# A nanobody against a mitochondrial inner membrane translocase subunit

The target, a mitochondrial import inner membrane translocase subunit from Neoheterodontei (possibly a single domain of it): MDFSSGSSGGFKNKDVESQLRAVQNEINMKLAMEKLQLATDKCFRKCVNKPGSSLDSYQQKCLANCTDRYFDAEELVSRSLLTRMQSEAGV

The starting nanobody: QVQLQESGGGLVQAGGSLKLSCTASGLTNSILLMGWFRQIARKKREFVASIYTQIGLTNYLDSVKGRFIISRDDAKNTLYLQMNSLKPEDTAVYYCAAASRFPSSTPPEKYAYWGQGTQVTVSS

Backbone model:
């Protein structure tokens, strides 16, 4: 509708920026869901050994702890890698 | 950006029940983890319960497990905490919290968004 009204300096209008933020949010959400699927797969294999229709209280606690440990480990590794890279660059 | 608002606190006798609510507004579809924390006076905020919103996986402080139930109404963007069999030691300011990434669920520093808190007082 209004693309014809823009000069070269108008190409940064709010509609374009809004669409880019929406695409960026979609990508970030997809990445987050992929991480969740990986954590869930690993933690189910660790915590749920019995085929069944429901999770008992012990299995739910195991899954919660496993999921927390998975995301803690990802964060710790990311921080350790960043710290090592900064230390190597600083000399 | 996410804003959180708690309600439902108050005074209740020991053994009683309360249901806390937390309404989220703003970029609520980015919320991946929500939780309840409590704070007594000048102490650190204590983890109470959490829920990973996409899969419904919950976690509880051991001392409230079986008495408190965390839940969510996705249509209303509202988090609840049903508190049963209340004890005087449950007296605290209760905070709703949210994260837009998947951190571990128990450390308060992992949550980016916080409400202003609601007082729960349990009399003996």
């Amino acid at each position: 509708m209004d693309f014809s009204s823009g000069s070269s300096g108008g190409f940064k209008n709010k509609d374009v920026e809004s669409q880019l933020r929406a695409v960026q949010n979609e990508i970030n959400m997809k990445l987050a869901m992929e991480k969740l699927q990986l954590a869930t797969d690993k933690c189910f294999r660790k915590c749920v050994n019995k085929p069944g229709s429901s999770l008992d209280s012990y299995q739910q606690k195991c899954l919660a702890n496993c999921t927390d440990r998975y995301f803690d480990a990802e964060e710790l590794v990311s921080r350790s890698l960043l710290t090592r890279m900064q230390s190597e660059a600083g000399v | 950006q996410v804003q959180l608002q708690e309600s439902g606190g108050g005074l209740v006798q020991a053994g009683g029940s309360l249901k806390l609510s937390c309404t989220a507004s703003g970029l609520t579809n980015s919320i991946l983890l929500m939780g309840w924390f409590r704070q007594i006076a000048r102490k650190k905020r204590e983890f109470v319960a959490s829920i990973y919103t996409q899969i419904g996986l919950t976690n509880y402080l051991d001392s409230v497990k079986g008495r408190f139930i965390i839940s969510r109404d996705d249509a209303k963007n509202t988090l609840y905490l049903q508190m049963n069999s209340l004890k005087p030691e449950d007296t605290a300011v209760y905070y709703c919290a949210a994260a837009s990434r998947f951190p571990s669920s128990t450390p308060p520093e992992k949550y980016a968004y916080w409400g202003q808190g609601t007082q729960v007082t349990v009399s003996s």

The site is helical. Its nonpolar surface includes target residues M29, A32, M33, L36, L63, A64 and F71. Alongside lie the acidic D68, D72 and E75 and the basic K35, K61 and R69.

All structures here are modeled, and every effect on binding is a prediction drawn from them, not a measurement. Residues are numbered sequentially along each chain, without an antibody numbering scheme.

## The CDR2 loop

Round 1 makes the substitution L57→M in the binder's CDR2, and it would seem to leave predicted affinity lower. Neither the starting design nor the variant can be placed reliably on the target, so contacts cannot explain the difference. The starting design remains the running best.

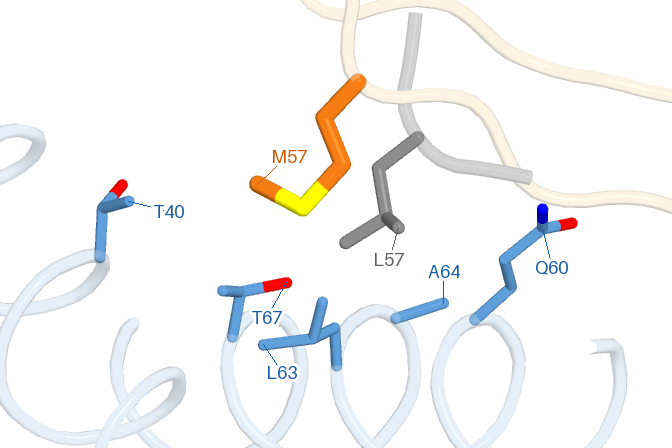
L57→M near target L63, A64 and T67, with the old side chain gray, the new one orange and target residues blue. Each close-up shows one of several predicted models, with close polar atoms joined by dashes; the text counts only contacts that most of the models share.

In round 2, the Y52→R variant is expected to bind far more strongly than the running best. The previously unplaced binder now takes a defined position, with its R52 forming a salt bridge to target D68 and resting against target F71. Arginine plausibly suits this spot because it offers both a positive charge for the carboxylate and a long, flat-ended side chain for the ring. R52 is carried forward.

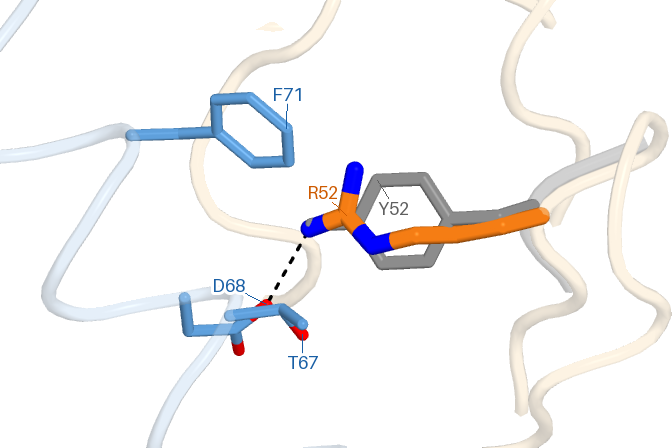
Y52→R with target T67, D68 and F71.

## CDR3 and the surface around target F71

Following S104→R in round 3, the binder is predicted to bind far more weakly. Its S104, in CDR3, lies against target D68 and hydrogen-bonds to target D72, whereas the variant has no dependable binding mode. Nearby acids evidently do not guarantee a place for arginine, whose broad guanidinium group may fit this loop poorly.

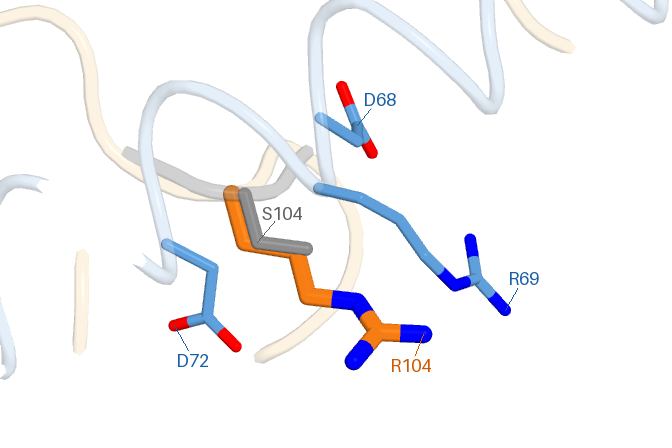
S104→R with target D68, R69 and D72.

What R52→D/F102→W does in round 4 is sharply reduce modeled binding. In the running best, binder F102 in CDR3 sits against target A32, L36 and F71; the variant finds no clear placement. Aspartate at binder position 52 would face target D68 with a like charge, a likely cost, although this round cannot separate the two substitutions.

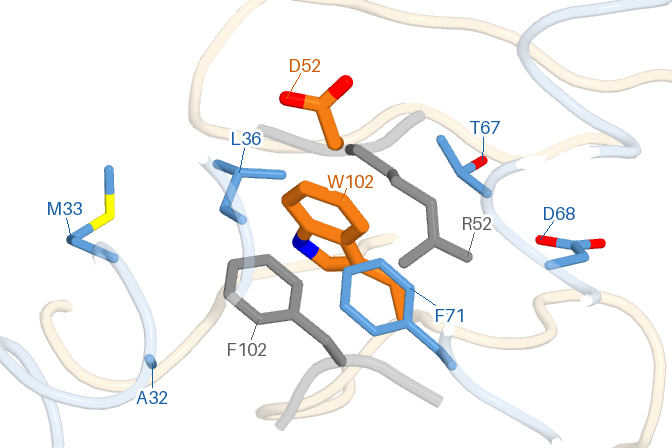
R52→D/F102→W laid onto the earlier design's pose, with target A32, L36, D68 and F71.

Per the model, F102→P in round 5 probably impairs recognition severely, and the binder's position becomes uncertain. Proline lacks the phenyl ring's reach toward target A32, L36 and F71, and it also constrains the loop backbone. Either effect could account for the loss.

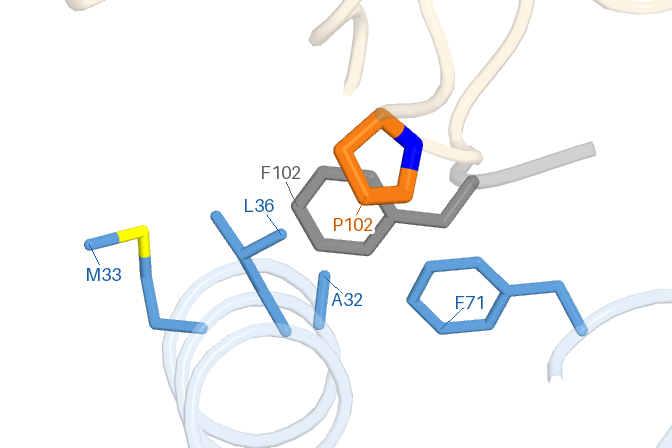
F102→P with target A32, L36 and F71.

For the K110→Q variant of round 6, computed affinity declines. Binder K110, in CDR3, forms a salt bridge with target E75 while lying near the positive target R79. Glutamine removes that repulsion but only grazes E75, suggesting that the ion pair is worth more than the repulsion costs.

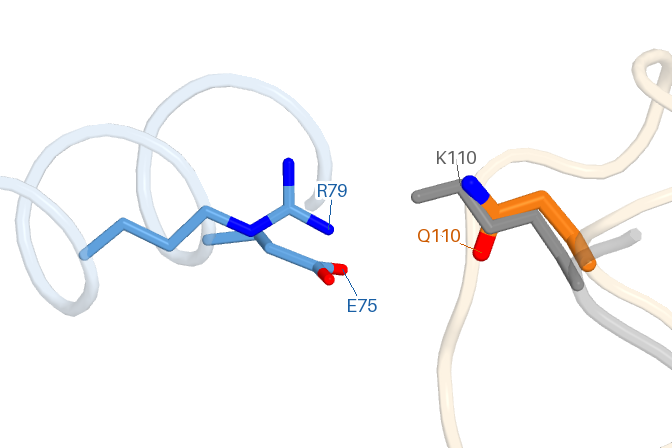
K110→Q with target E75 and R79.

Round 7 tests F102→W alone, and it would seem to lower predicted affinity. Tryptophan still meets target A32, L36 and F71 and adds a hydrogen bond to the A32 backbone, but binder Q54 loses contact with target L36. The larger ring may disturb neighboring packing more than the new bond can repay. The loss is milder than in round 4, implying that R52→D added harm there.

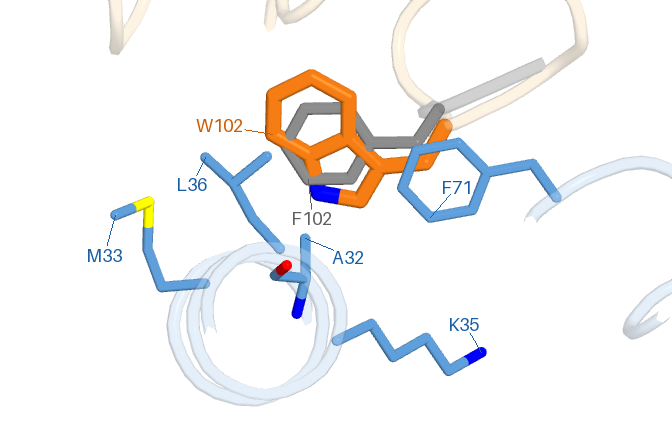
F102→W with target A32, K35, L36 and F71.

## CDR2 and CDR3 along the helical face

The L57→W variant of round 8 is expected to bind about on par with the running best. Binder L57 lies against target L63, A64 and T67, and tryptophan exchanges A64 for target T40. The position appears to have room for bulk without rewarding it, and leucine stays.

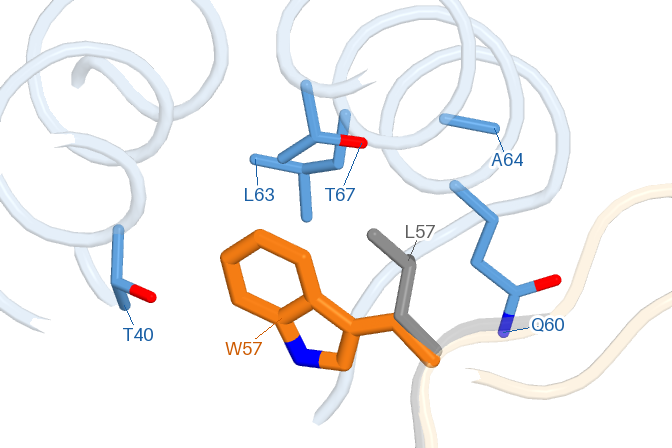
L57→W with target T40, L63, A64 and T67.

Following R52→D/S104→G in round 9, modeled binding is far weaker, and no reliable complex emerges. The pair reverses the charge facing target D68 and removes the hydroxyl that can bond to target D72. Glycine may also loosen CDR3, but its share of the loss is unknown.

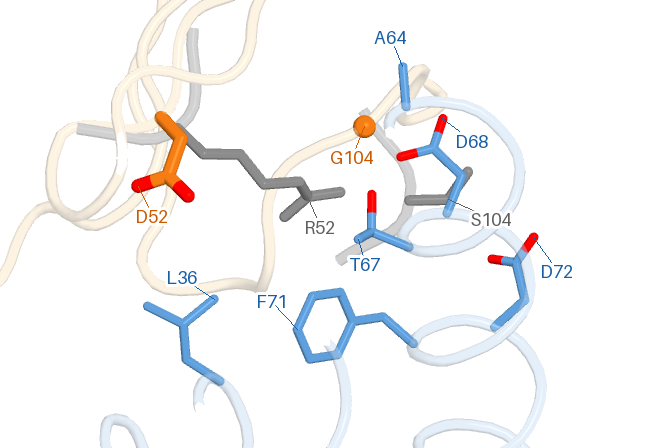
R52→D/S104→G laid onto the earlier design's pose, with target D68, F71 and D72.

What R52→Y/Q54→L does in round 10 is greatly reduce predicted binding. Binder Q54 ordinarily touches target M33 and L36, but the variant is too uncertainly placed to show what leucine does there. Restoring tyrosine gives up the salt bridge to target D68 and undoes round 2, which could be explanation enough.

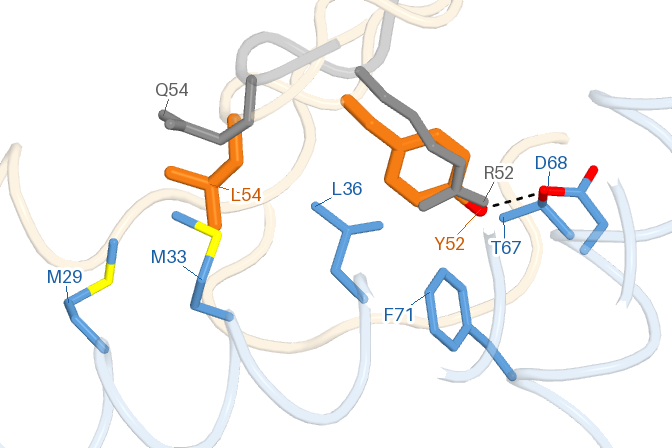
R52→Y/Q54→L with target M33, L36, D68 and F71.

Per the model, S105→P/K110→L in round 11 probably impairs recognition badly, leaving no settled binding mode. Binder S105 hydrogen-bonds to target D68 through both backbone and side chain, and proline has neither an amide hydrogen nor a hydroxyl to donate. Leucine, for its part, cannot replace the salt bridge to target E75. Both losses may contribute.

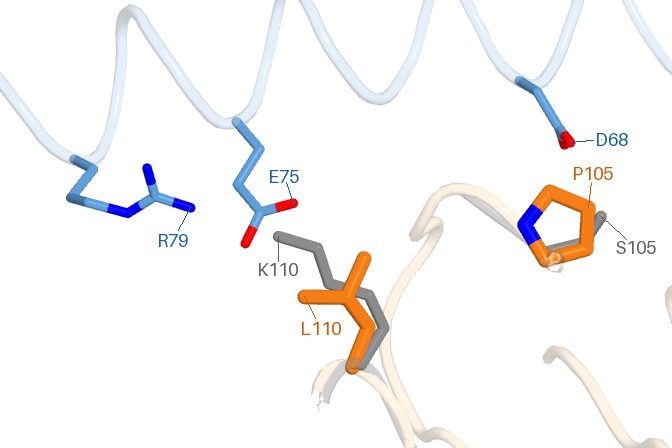
S105→P/K110→L laid onto the earlier design's pose, with target D68, E75 and R79.

For the R52→E/L57→F variant of round 12, computed affinity falls steeply, and the complex is again poorly defined. Since binder position 57 tolerates tryptophan, suspicion falls mainly on glutamate facing target D68, though phenylalanine is not tested alone. The running best still carries only Y52→R.

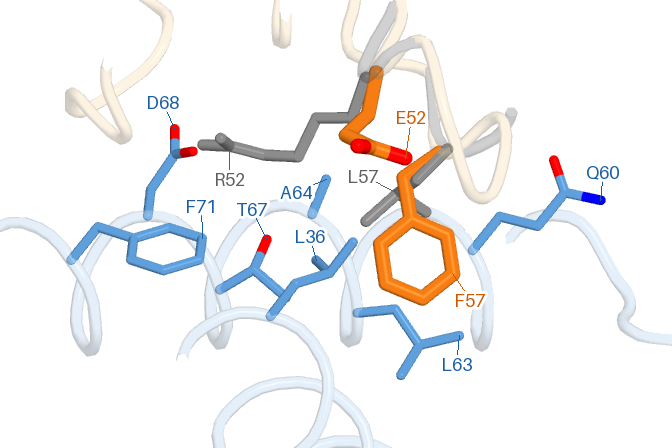
R52→E/L57→F laid onto the earlier design's pose, with target L63, A64, D68 and F71.

## The loops facing target A32, L36 and D68

In round 13, it would seem that F102→L/P103→A leaves predicted affinity much higher. Binder L102 keeps the contacts with target A32, L36 and F71 and adds target K35, while binder A103, like the proline before it, only brushes F71. In CDR1, binder L32 gains contact with target A32. Meanwhile binder Q54 parts from target L36, binder L57 parts from target T67, and binder S104 loses its hydrogen bond to target D72.

Leucine may fit the nonpolar patch more snugly, or removing proline may let the loop settle differently, so the credit belongs to the pair. Both substitutions join R52 in the running best.

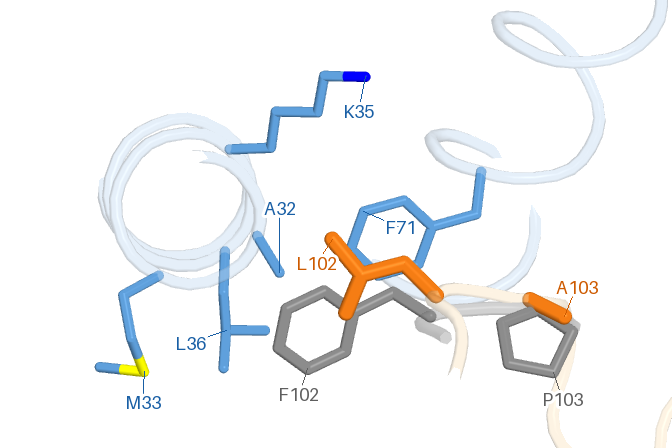
F102→L/P103→A with target A32, K35, L36 and F71.

The L102→W variant of round 14 is expected to bind far more weakly than this running best. Tryptophan retains target A32, K35 and F71 but loses L36. Together with round 7, this suggests that an indole is too large or awkwardly shaped for the patch, whether proline or alanine follows it.

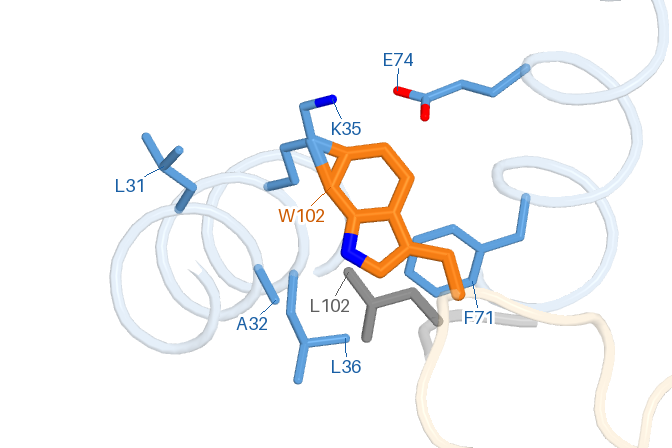
L102→W with target A32, K35, L36 and F71.

Following S104→K in round 15, the binder is predicted to bind about as strongly as before. Lysine lies against target D72 as well as D68, binder L57 regains target T67, and binder R101 forms a salt bridge with target E75. These additions bring no clear benefit, and serine stays. The contrast with arginine in round 3 could reflect either side-chain shape or the altered loop.

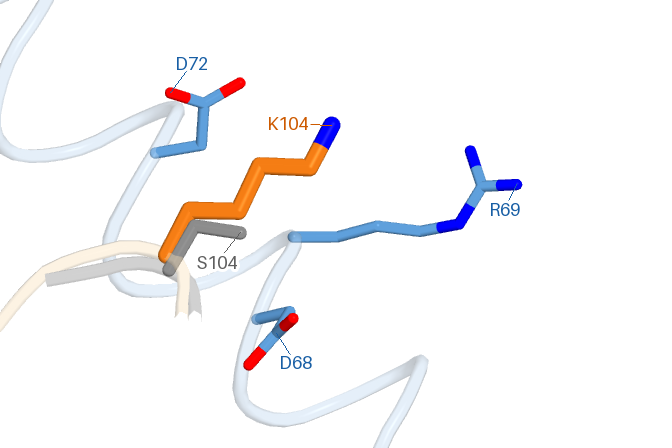
S104→K with target D68, R69 and D72.

What L32→W does in round 16, basically, is leave modeled binding as it was. Binder L32 touches target M29 and A32, and tryptophan extends that coverage to M33 and L36. Binder R101 also pairs with target E75, and binder S104 recovers its hydrogen bond to target D72. The contacts do not explain why nothing is gained, and leucine is retained.

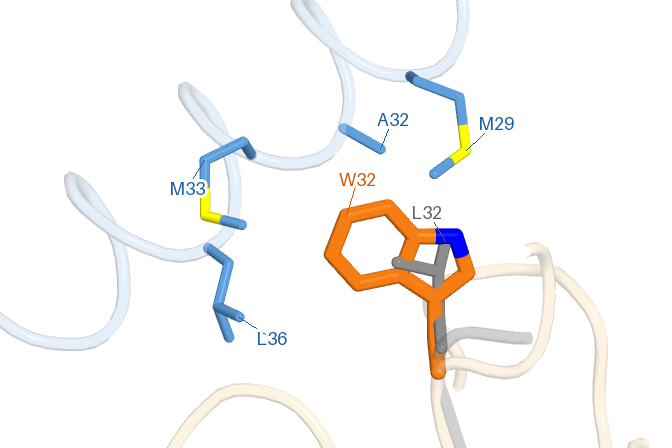
L32→W with target M29, A32, M33 and L36.

Per the model, L32→A/R52→I in round 17 probably impairs recognition severely, and the variant cannot be placed with confidence. Alanine has less reach toward target M29 and A32. Isoleucine replaces an arginine that rests on target T67 and F71, and it cannot form the salt bridge to D68. Earlier rounds point toward that lost charge, but either substitution may matter.

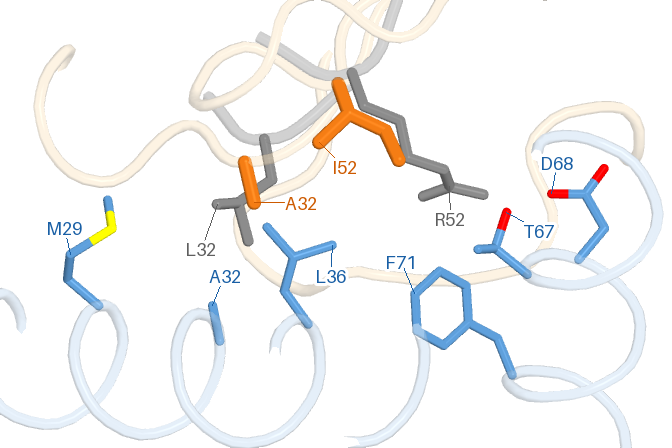
L32→A/R52→I with target M29, A32, D68 and F71.

For the I55→L/L102→P variant of round 18, computed affinity declines sharply. Binder residue 55 shifts from target L36 to T40, and proline keeps target A32 and F71 while losing K35 and L36. Binder L32 also leaves target A32, and binder N59 and Y60 lose their hydrogen bonds to target K61. Such scattered losses suggest that the whole binder shifts. Proline is suspect after round 5, though its effect is not isolated here.

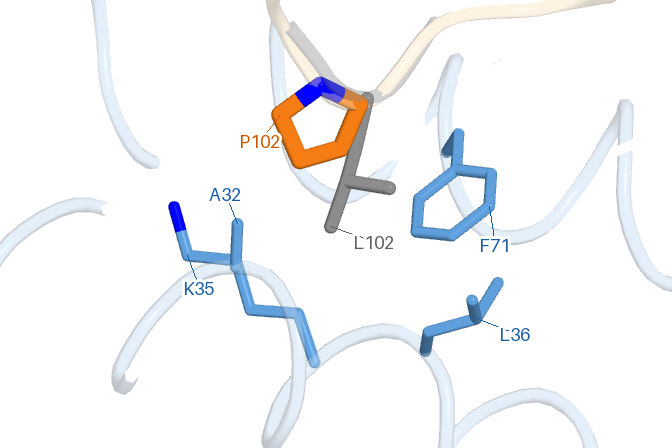
L102→P with target A32, K35, L36 and F71.

## The interface as a whole

The best design overall comes from round 13 and carries Y52→R/F102→L/P103→A. It is predicted to bind far better than the starting nanobody, with moderate confidence in the modeled interface.

Its sequence: QVQLQESGGGLVQAGGSLKLSCTASGLTNSILLMGWFRQIARKKREFVASIRTQIGLTNYLDSVKGRFIISRDDAKNTLYLQMNSLKPEDTAVYYCAAASRLASSTPPEKYAYWGQGTQVTVSS

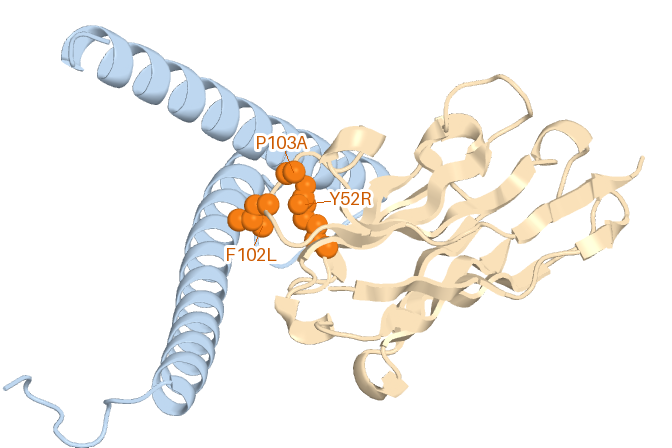
The whole final complex, with the target pale blue, the binder pale orange and the side chains that differ from the start as orange spheres.

The predictions favor a binder that engages target D68 and the nonpolar surface beside it. The clearest preference is for arginine at binder position 52, pairing with target D68 while lying on T67 and F71. At binder position 102 they favor a medium-sized hydrophobic side chain against target A32, K35, L36 and F71, with leucine followed by alanine at 103 the best combination tried.

Around this core, the predictions favor lysine at binder position 110 for target E75 and are consistent with keeping serines at 104 and 105 beside target D68. Binder L32, Q54, I55 and L57 extend the packing. Binder N59 and framework residues Y60 and D62 make polar contacts with target K61, and binder K65 bonds to the backbone of target S57, though none of these polar partners is tested by substitution.

The predictions disfavor tryptophan or proline at binder position 102, glutamine at 110 and, in the original CDR3, arginine at 104. Every variant that gives up R52 fares far worse, as does the one pairing proline at 105 with leucine at 110. Tryptophan at binder position 32 or 57 is tolerated, but the extra bulk brings no predicted gain in affinity.